The target is a TNase-like domain-containing protein from Sphingomonadaceae.

Target sequence: MPSTKSPHERAMVANADDILNANFALCDGPVRNNCVVDGDTIWFEGRKIRIADINTPETHEAQCEQERELGVKAKMRLLALLNMGNFSLKNIDRDTDQYDRDLRIIIRGGDSIGEKLVDEGLAEKWQGYRRSWC

Starting nanobody, numbered sequentially along the chain: QVQLQESGGGSVQPGGSLTLSCAASGYTSDNYIFGWFRQAPGKENEGVAAIILAYNVTTYADSVKGRFTISRDNAKDTVYLRMNSLKPEDTAIYYCASFEISGALPDSELYWGQGTQVTVSS

The two are predicted to dock like this:
């Protein structure tokens, strides 16, 4: 199923190494197979994945309205990016975090989808701290 | 500037149907994702359905799959949410939102409508 790309989306073109895909939904219920929790957390094939190279603004526990709105943008943008085409998952040194989430970097065409969110102002690179979005 | 206007809300009995409309204006391309969100009293805002226009992809929250359908009229700037088999737990204010997909731009704009009330009660 080929995706139609606008001029603004050309940079995120899959290559032959990108073999994973799914129809991602918004998470809301007990069934968690392929869905987006927020801009840095998804469920994929029944496994919860933390996107290891970034932090995104909170939606559920946002400290201000600006943070909540940026969090919604990040969530919706990730939903769109994941549904646009194939991707791959890159391991980091640590396989899971203290919450039993798989730690992965999501790759398309050799580039991190997480870093694309950073370039778009919807995420920050993971630095061990969470910035204020307010 | 994008402007969104919801309509079609109202009161229905359990098992009933409603169709919500989101009239959109100010779009210059098909590079948008549209979402329907809802917020019940005392609850978090939750995403219900989304359509990614450039790829003609629709997706749904598990709680509404098989009951709700998001679509758009290709000839009009209108997105619909057809809601069938409505339950009391579907009672909420429903918001249309749009998000421009900007592959090369650092800023993307999130636009919201004003909301339309849906009430499902016996």
């Amino acid at each position: 199923m080929p995706s139609t790309k606008s001029p603004h989306e050309r940079a995120m073109v899959a290559n032959a190494d990108d073999i994973l895909n799914a129809n991602f939904a918004l998470c809301d219920g007990p069934v968690r197979n392929n869905c987006v929790v927020d801009g840095d957390t998804i469920w994929f094939e029944g496994r919860k994945i933390r996107i290891a190279d970034i932090n995104t603004p909170e939606t559920h526990e946002a400290q201000c309205e600006q943070e909540r709105e940026l969090g919604v943008k990040a969530k919706m943008r990730l939903l769109a990016l994941l549904n646009m085409g194939n991707f791959s998952l890159k391991n980091i040194d640590r396989d899971t975090d203290q919450y039993d989430r798989d730690l992965r970097i999501i790759i398309r065409g050799g580039d991190s989808i997480g870093e694309k969110l950073v370039d778009e102002g919807l995420a920050e690179k993971w630095q061990g701290y969470r910035r204020s979005w307010c | 500037q994008v402007q969104l206007q919801e309509s079609g809300g109202g009161s229905v009995q359990p098992g009933g149907s409603l169709t919500l409309s989101c009239a959109a204006s100010g779009y210059t391309s098909d590079n948008y994702i549209f979402g329907w969100f809802r917020q019940a009293p005392g609850k978090e805002n939750e995403g219900v359905a989304a359509i990614i226009l450039a790829y003609n992809v629709t997706t749904y929250a598990d709680s509404v799959k098989g009951r709700f359908t998001i679509s758009r009229d290709n000839a009009k700037d209108t997105v619909y949410l057809r809601m069938n088999s409505l339950k009391p737990e579907d009672t909420a204010i429903y918001y249309c939102a749009s998000f421009e997909i900007s592959g090369a731009l650092p800023d993307s704009e999130l636009y919201w409508g004003q909301g339309t009330q849906v009430t499902v009660s016996s």

The structures and binding effects described here may be plausible, but all are computed rather than measured.

What's the likely effect of changing T to I at position 59, in the binder's CDR2?

Prediction: Likely a large loss in binding. T59 hydrogen-bonds to the backbone of target F24 and rests against target L79. Isoleucine lacks the hydroxyl for that bond, which may matter, but the variant has no reliable modelled pose to check. The starting design remains the template, the best design so far on which each variant is built.

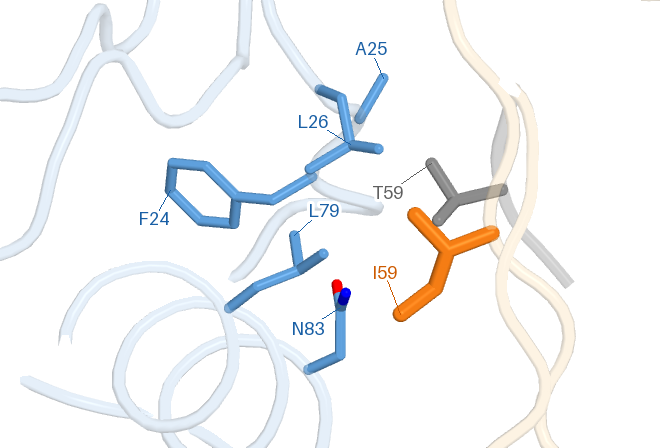
T to I at position 59, with the old side chain gray, the new one orange, and target residues including F24 and L79 blue. Dashes in these pictures mark polar contacts in a single prediction; only those that persist from model to model count as bonds in the text.

What do Y to L at position 55 (CDR2) and G to K at position 103 (CDR3) do to the interaction?

Prediction: They are expected to loosen it. Y55 lies against target T4, K5 and M84, while G103 only grazes target H8 and E120. The variant cannot be placed confidently, so either the lost ring or the added lysine could be responsible.

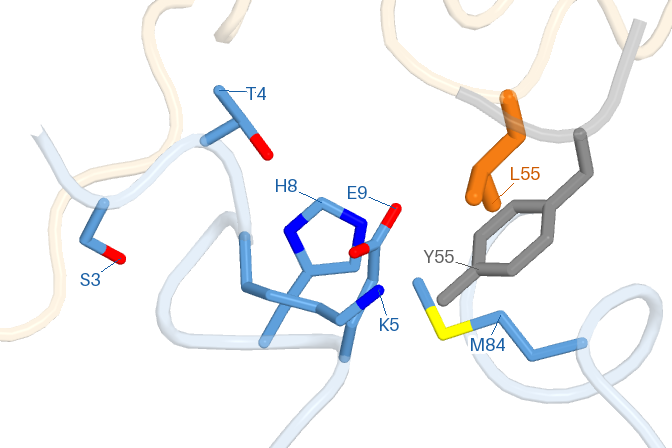
Y to L at position 55, near target T4, K5 and M84.

Does I to V at position 52, in CDR2, make this binder stickier?

Prediction: No, it is modelled as far less sticky. I52 sits against target A80. Valine is one carbon smaller and may fill the space beside that alanine less well, though its placement is uncertain.

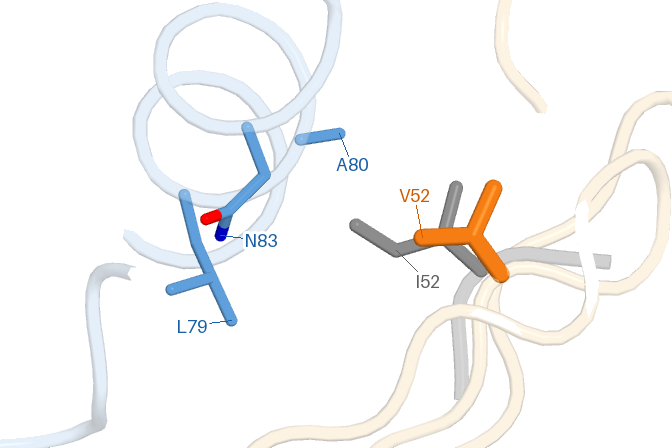
I to V at position 52, near target L79, A80 and N83.

G to I at position 103: keep or toss, binding-wise?

Prediction: Toss; computed binding worsens. The glycine only brushes target H8 and E120, and no dependable pose emerges with isoleucine. Both variants that replace this glycine fare worse, so CDR3 may need its small size or flexibility.

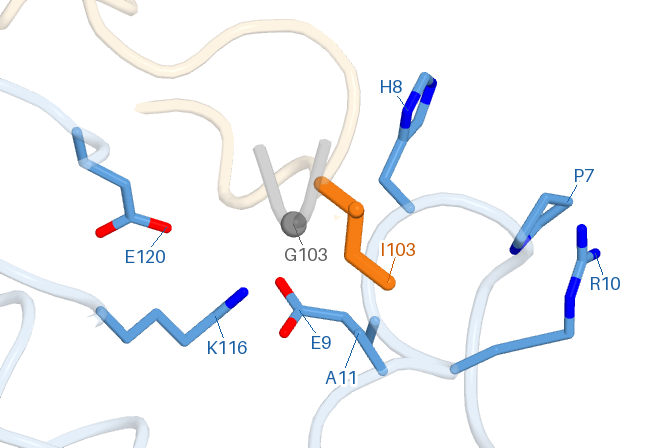
G to I at position 103, near target H8 and E120.

Is V to W at position 57, in CDR2, positive, negative or null for affinity?

Prediction: Strongly negative, most likely. V57 makes glancing contact with target N83. Tryptophan may be too bulky here, although the modelled complex is too uncertain to show it.

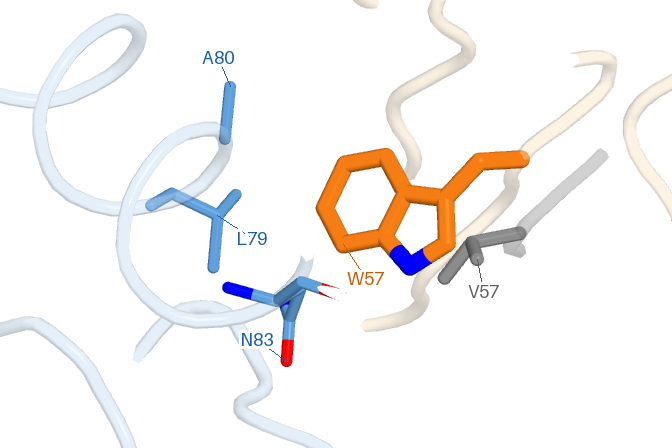
V to W at position 57, near target L79, A80 and N83.

Which binds more tightly, the template or a variant with Y to F at position 55 and S to Y at position 102, in CDR3?

Prediction: The template, by a wide computed margin. Phenylalanine keeps the ring that meets target T4, K5 and M84 but drops the hydroxyl, while tyrosine adds bulk where S102 skims target H8. The new contacts are uncertain, and the two effects cannot be separated.

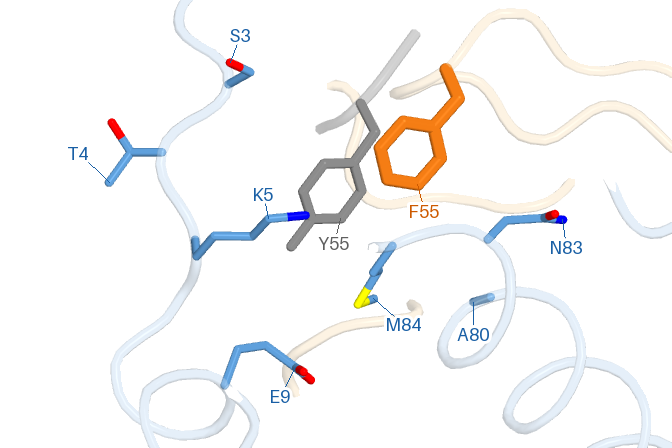
Y to F at position 55, near target T4, K5 and M84.

What's the likely effect of I to L at position 52 together with A to N at position 104, in CDR3?

Prediction: Likely a large gain in binding. L52 keeps the contact with target A80 and also reaches M84, and N104 lightly touches target E120 where alanine had no stable partner. Elsewhere, binder I33 gains target R77, and binder K65 hydrogen-bonds to the backbone of target N23. Binder T59 trades its bond to target F24 for packing against N83, so that bond seems dispensable, and binder Y55 loses target K5.

Leucine's shape may suit the nonpolar patch better, but neither substitution is tested alone. Both are carried into the new template.

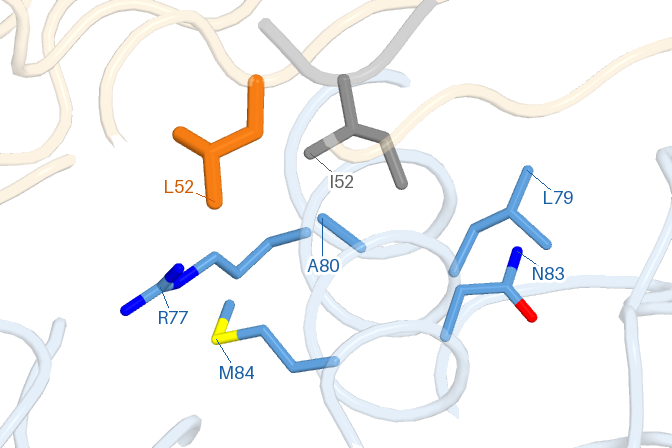
I to L at position 52, near target A80 and M84.

What do Y to F at position 27 (CDR1) and T to S at position 58 (CDR2) do to the interaction?

Prediction: They are expected to loosen it greatly. Neither residue at 27 holds a target contact, and serine loses the faint touch of T58 on target N83. Binder D62 even gains a backbone hydrogen bond with target L26, so the contacts don't explain the drop.

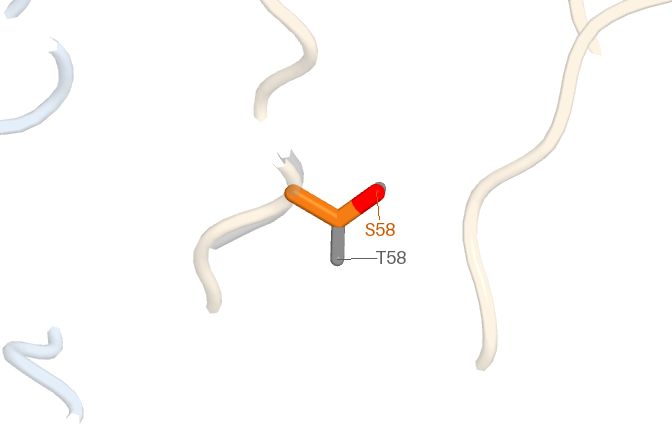
T to S at position 58, with no target residue close enough to draw.

Does V to H at position 57 make this binder stickier?

Prediction: No, it is modelled as less sticky. In this template, V57 nestles against target N83 and M84. Histidine keeps M84 and hydrogen-bonds to the N83 backbone, but binder I33, L52 and K65 lose target R77, A80 and N23, respectively. As with tryptophan, a larger side chain may disturb the surrounding fit.

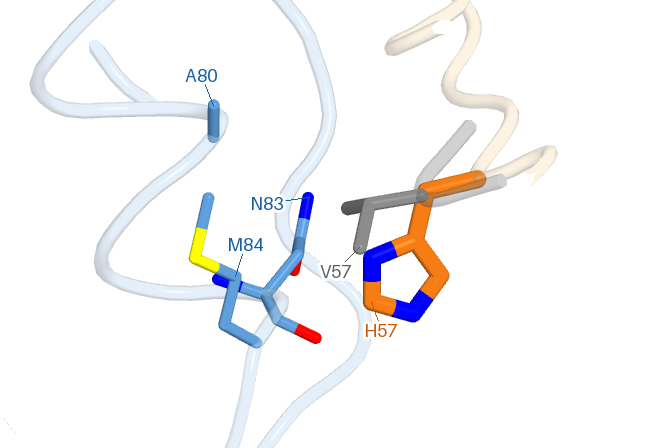
V to H at position 57, near target A80, N83 and M84.

L to V at position 52: keep or toss?

Prediction: Toss; computed binding worsens. Both side chains touch target A80 and M84, so no lost partner accounts for it. Valine has now trailed both isoleucine and leucine, suggesting it is too small to pack snugly.

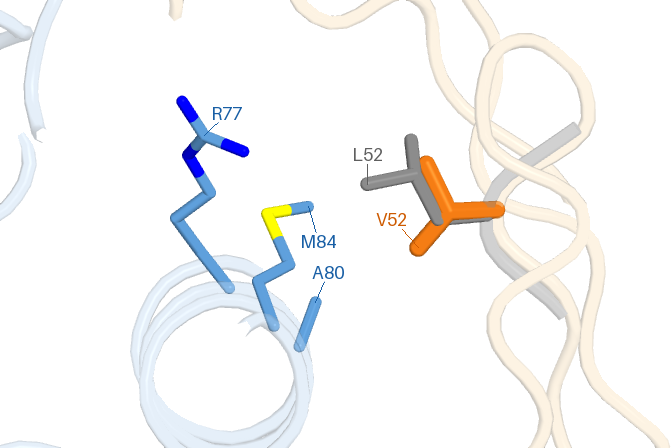
L to V at position 52, near target R77, A80 and M84.

How does P to G at position 106, in CDR3, rate for affinity: positive, negative or null?

Prediction: Positive, most likely. Proline leans on target G121, whereas glycine forms a backbone-to-backbone hydrogen bond with target E120. Glycine has the backbone NH and flexibility that proline lacks, which may let the loop settle against the target. Binder L105 takes over target R77 from binder I101, and binder Y55 regains target K5. This variant becomes the template.

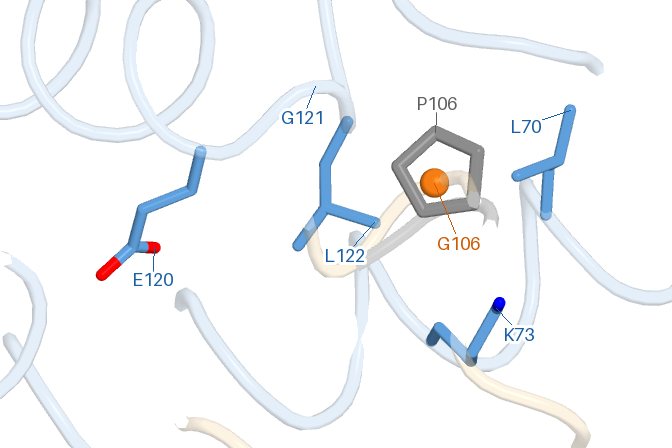
P to G at position 106, near target K73, E120 and G121.

Which binds more tightly, the template or a variant with I to V at position 101, in CDR3?

Prediction: Neither; they look equivalent as modelled. Isoleucine contacts target E9, valine contacts target R77 instead, and binder Y55 lets go of target K5. The changes may roughly balance, and the template keeps I101.

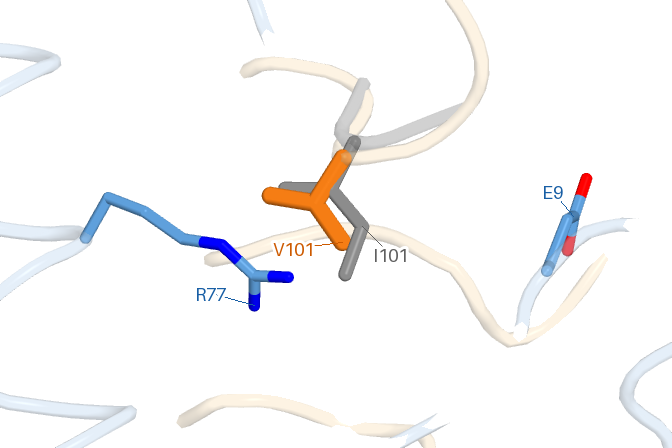
I to V at position 101, near target E9 and R77.

What's the likely effect of L to A at position 105, in CDR3?

Prediction: Likely a gain in binding. Leucine presses against target R77, E120 and L122. Alanine retains only the L122 packing but preserves the backbone hydrogen bonds to target K73 and E120. Binder G106 adds its own backbone bond to K73 and binder I101 recovers target R77, although binder Y55 loses target K5. A smaller side chain may give its neighbours room to fit. This variant is the new template.

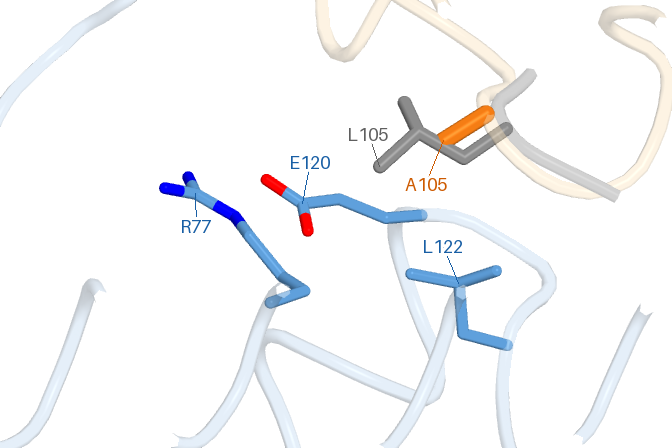
L to A at position 105, near target R77, E120 and L122.

What do D to K at position 30 (CDR1) and I to M at position 101 do to the interaction?

Prediction: They are expected to loosen it sharply. D30 just reaches target K5, while lysine finds no lasting contact, perhaps because like charges repel. Methionine keeps target R77 but loses target E9, as does binder Y55, while binder A61 gains target D28. Valine at 101 gave up E9 without penalty, so that loss alone is a poor explanation, and either substitution could be at fault.

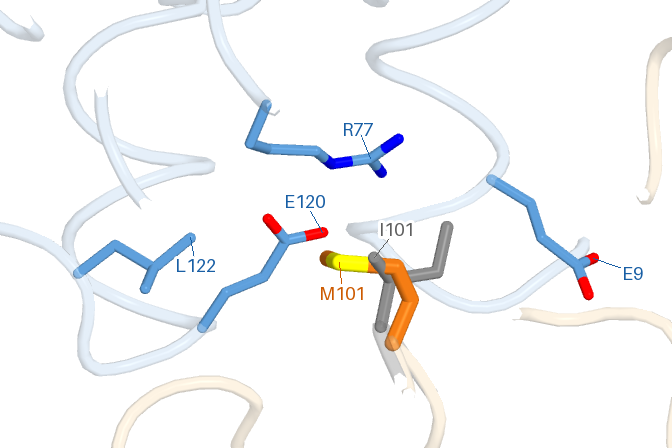
I to M at position 101, near target E9 and R77.

Does S to T at position 102 make this binder stickier?

Prediction: No, it is modelled as about equally sticky. Serine grazes target H8 and threonine grazes target E9, so an extra methyl group probably matters little at this edge of the interface. The template keeps S102.

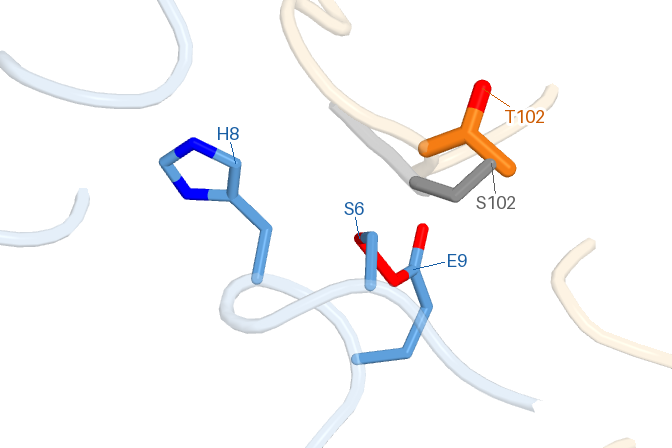
S to T at position 102, near target S6, H8 and E9.

The best design overall carries I to L at position 52, A to N at position 104, L to A at position 105 and P to G at position 106. It has a confidently modelled interface and is predicted to bind far better than the starting nanobody.

Final sequence: QVQLQESGGGSVQPGGSLTLSCAASGYTSDNYIFGWFRQAPGKENEGVAAILLAYNVTTYADSVKGRFTISRDNAKDTVYLRMNSLKPEDTAIYYCASFEISGNAGDSELYWGQGTQVTVSS

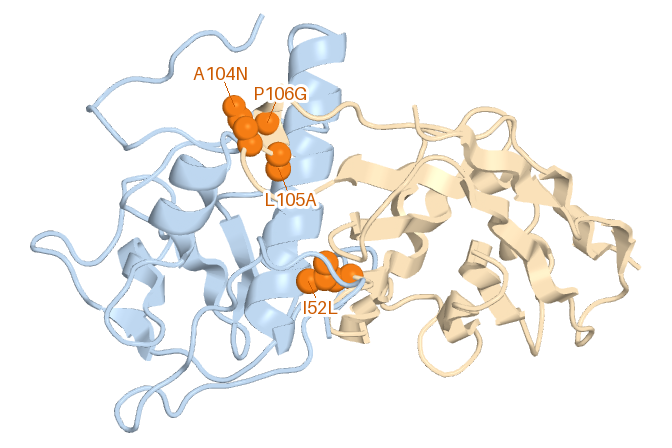
The final complex, with the target pale blue, the binder pale orange and side chains that differ from the start as orange spheres.

The predictions favor a binder that covers the target's helical stretch from E69 to M84 with mostly nonpolar side chains. Binder I33, F37, F99 and L110 together meet target V72, K73, M76 and R77, while binder E44 and S63 hydrogen-bond to target H60 and D28, though none of these positions is varied. In CDR2, the preferred choices are leucine at 52 against target A80, a compact valine at 57 against N83 and M84, and threonine at 59, which ends up hydrogen-bonded to target N83. Tyrosine at 55 seems worth keeping, although it is only replaced alongside other substitutions.

In CDR3, the predictions favor small residues at 105 and 106, whose backbones bond to target K73 and E120, and glycine at 103. Isoleucine or valine serves at 101, and serine or threonine at 102. They argue against valine at 52, isoleucine at 59, and bulky side chains at 57 or 103.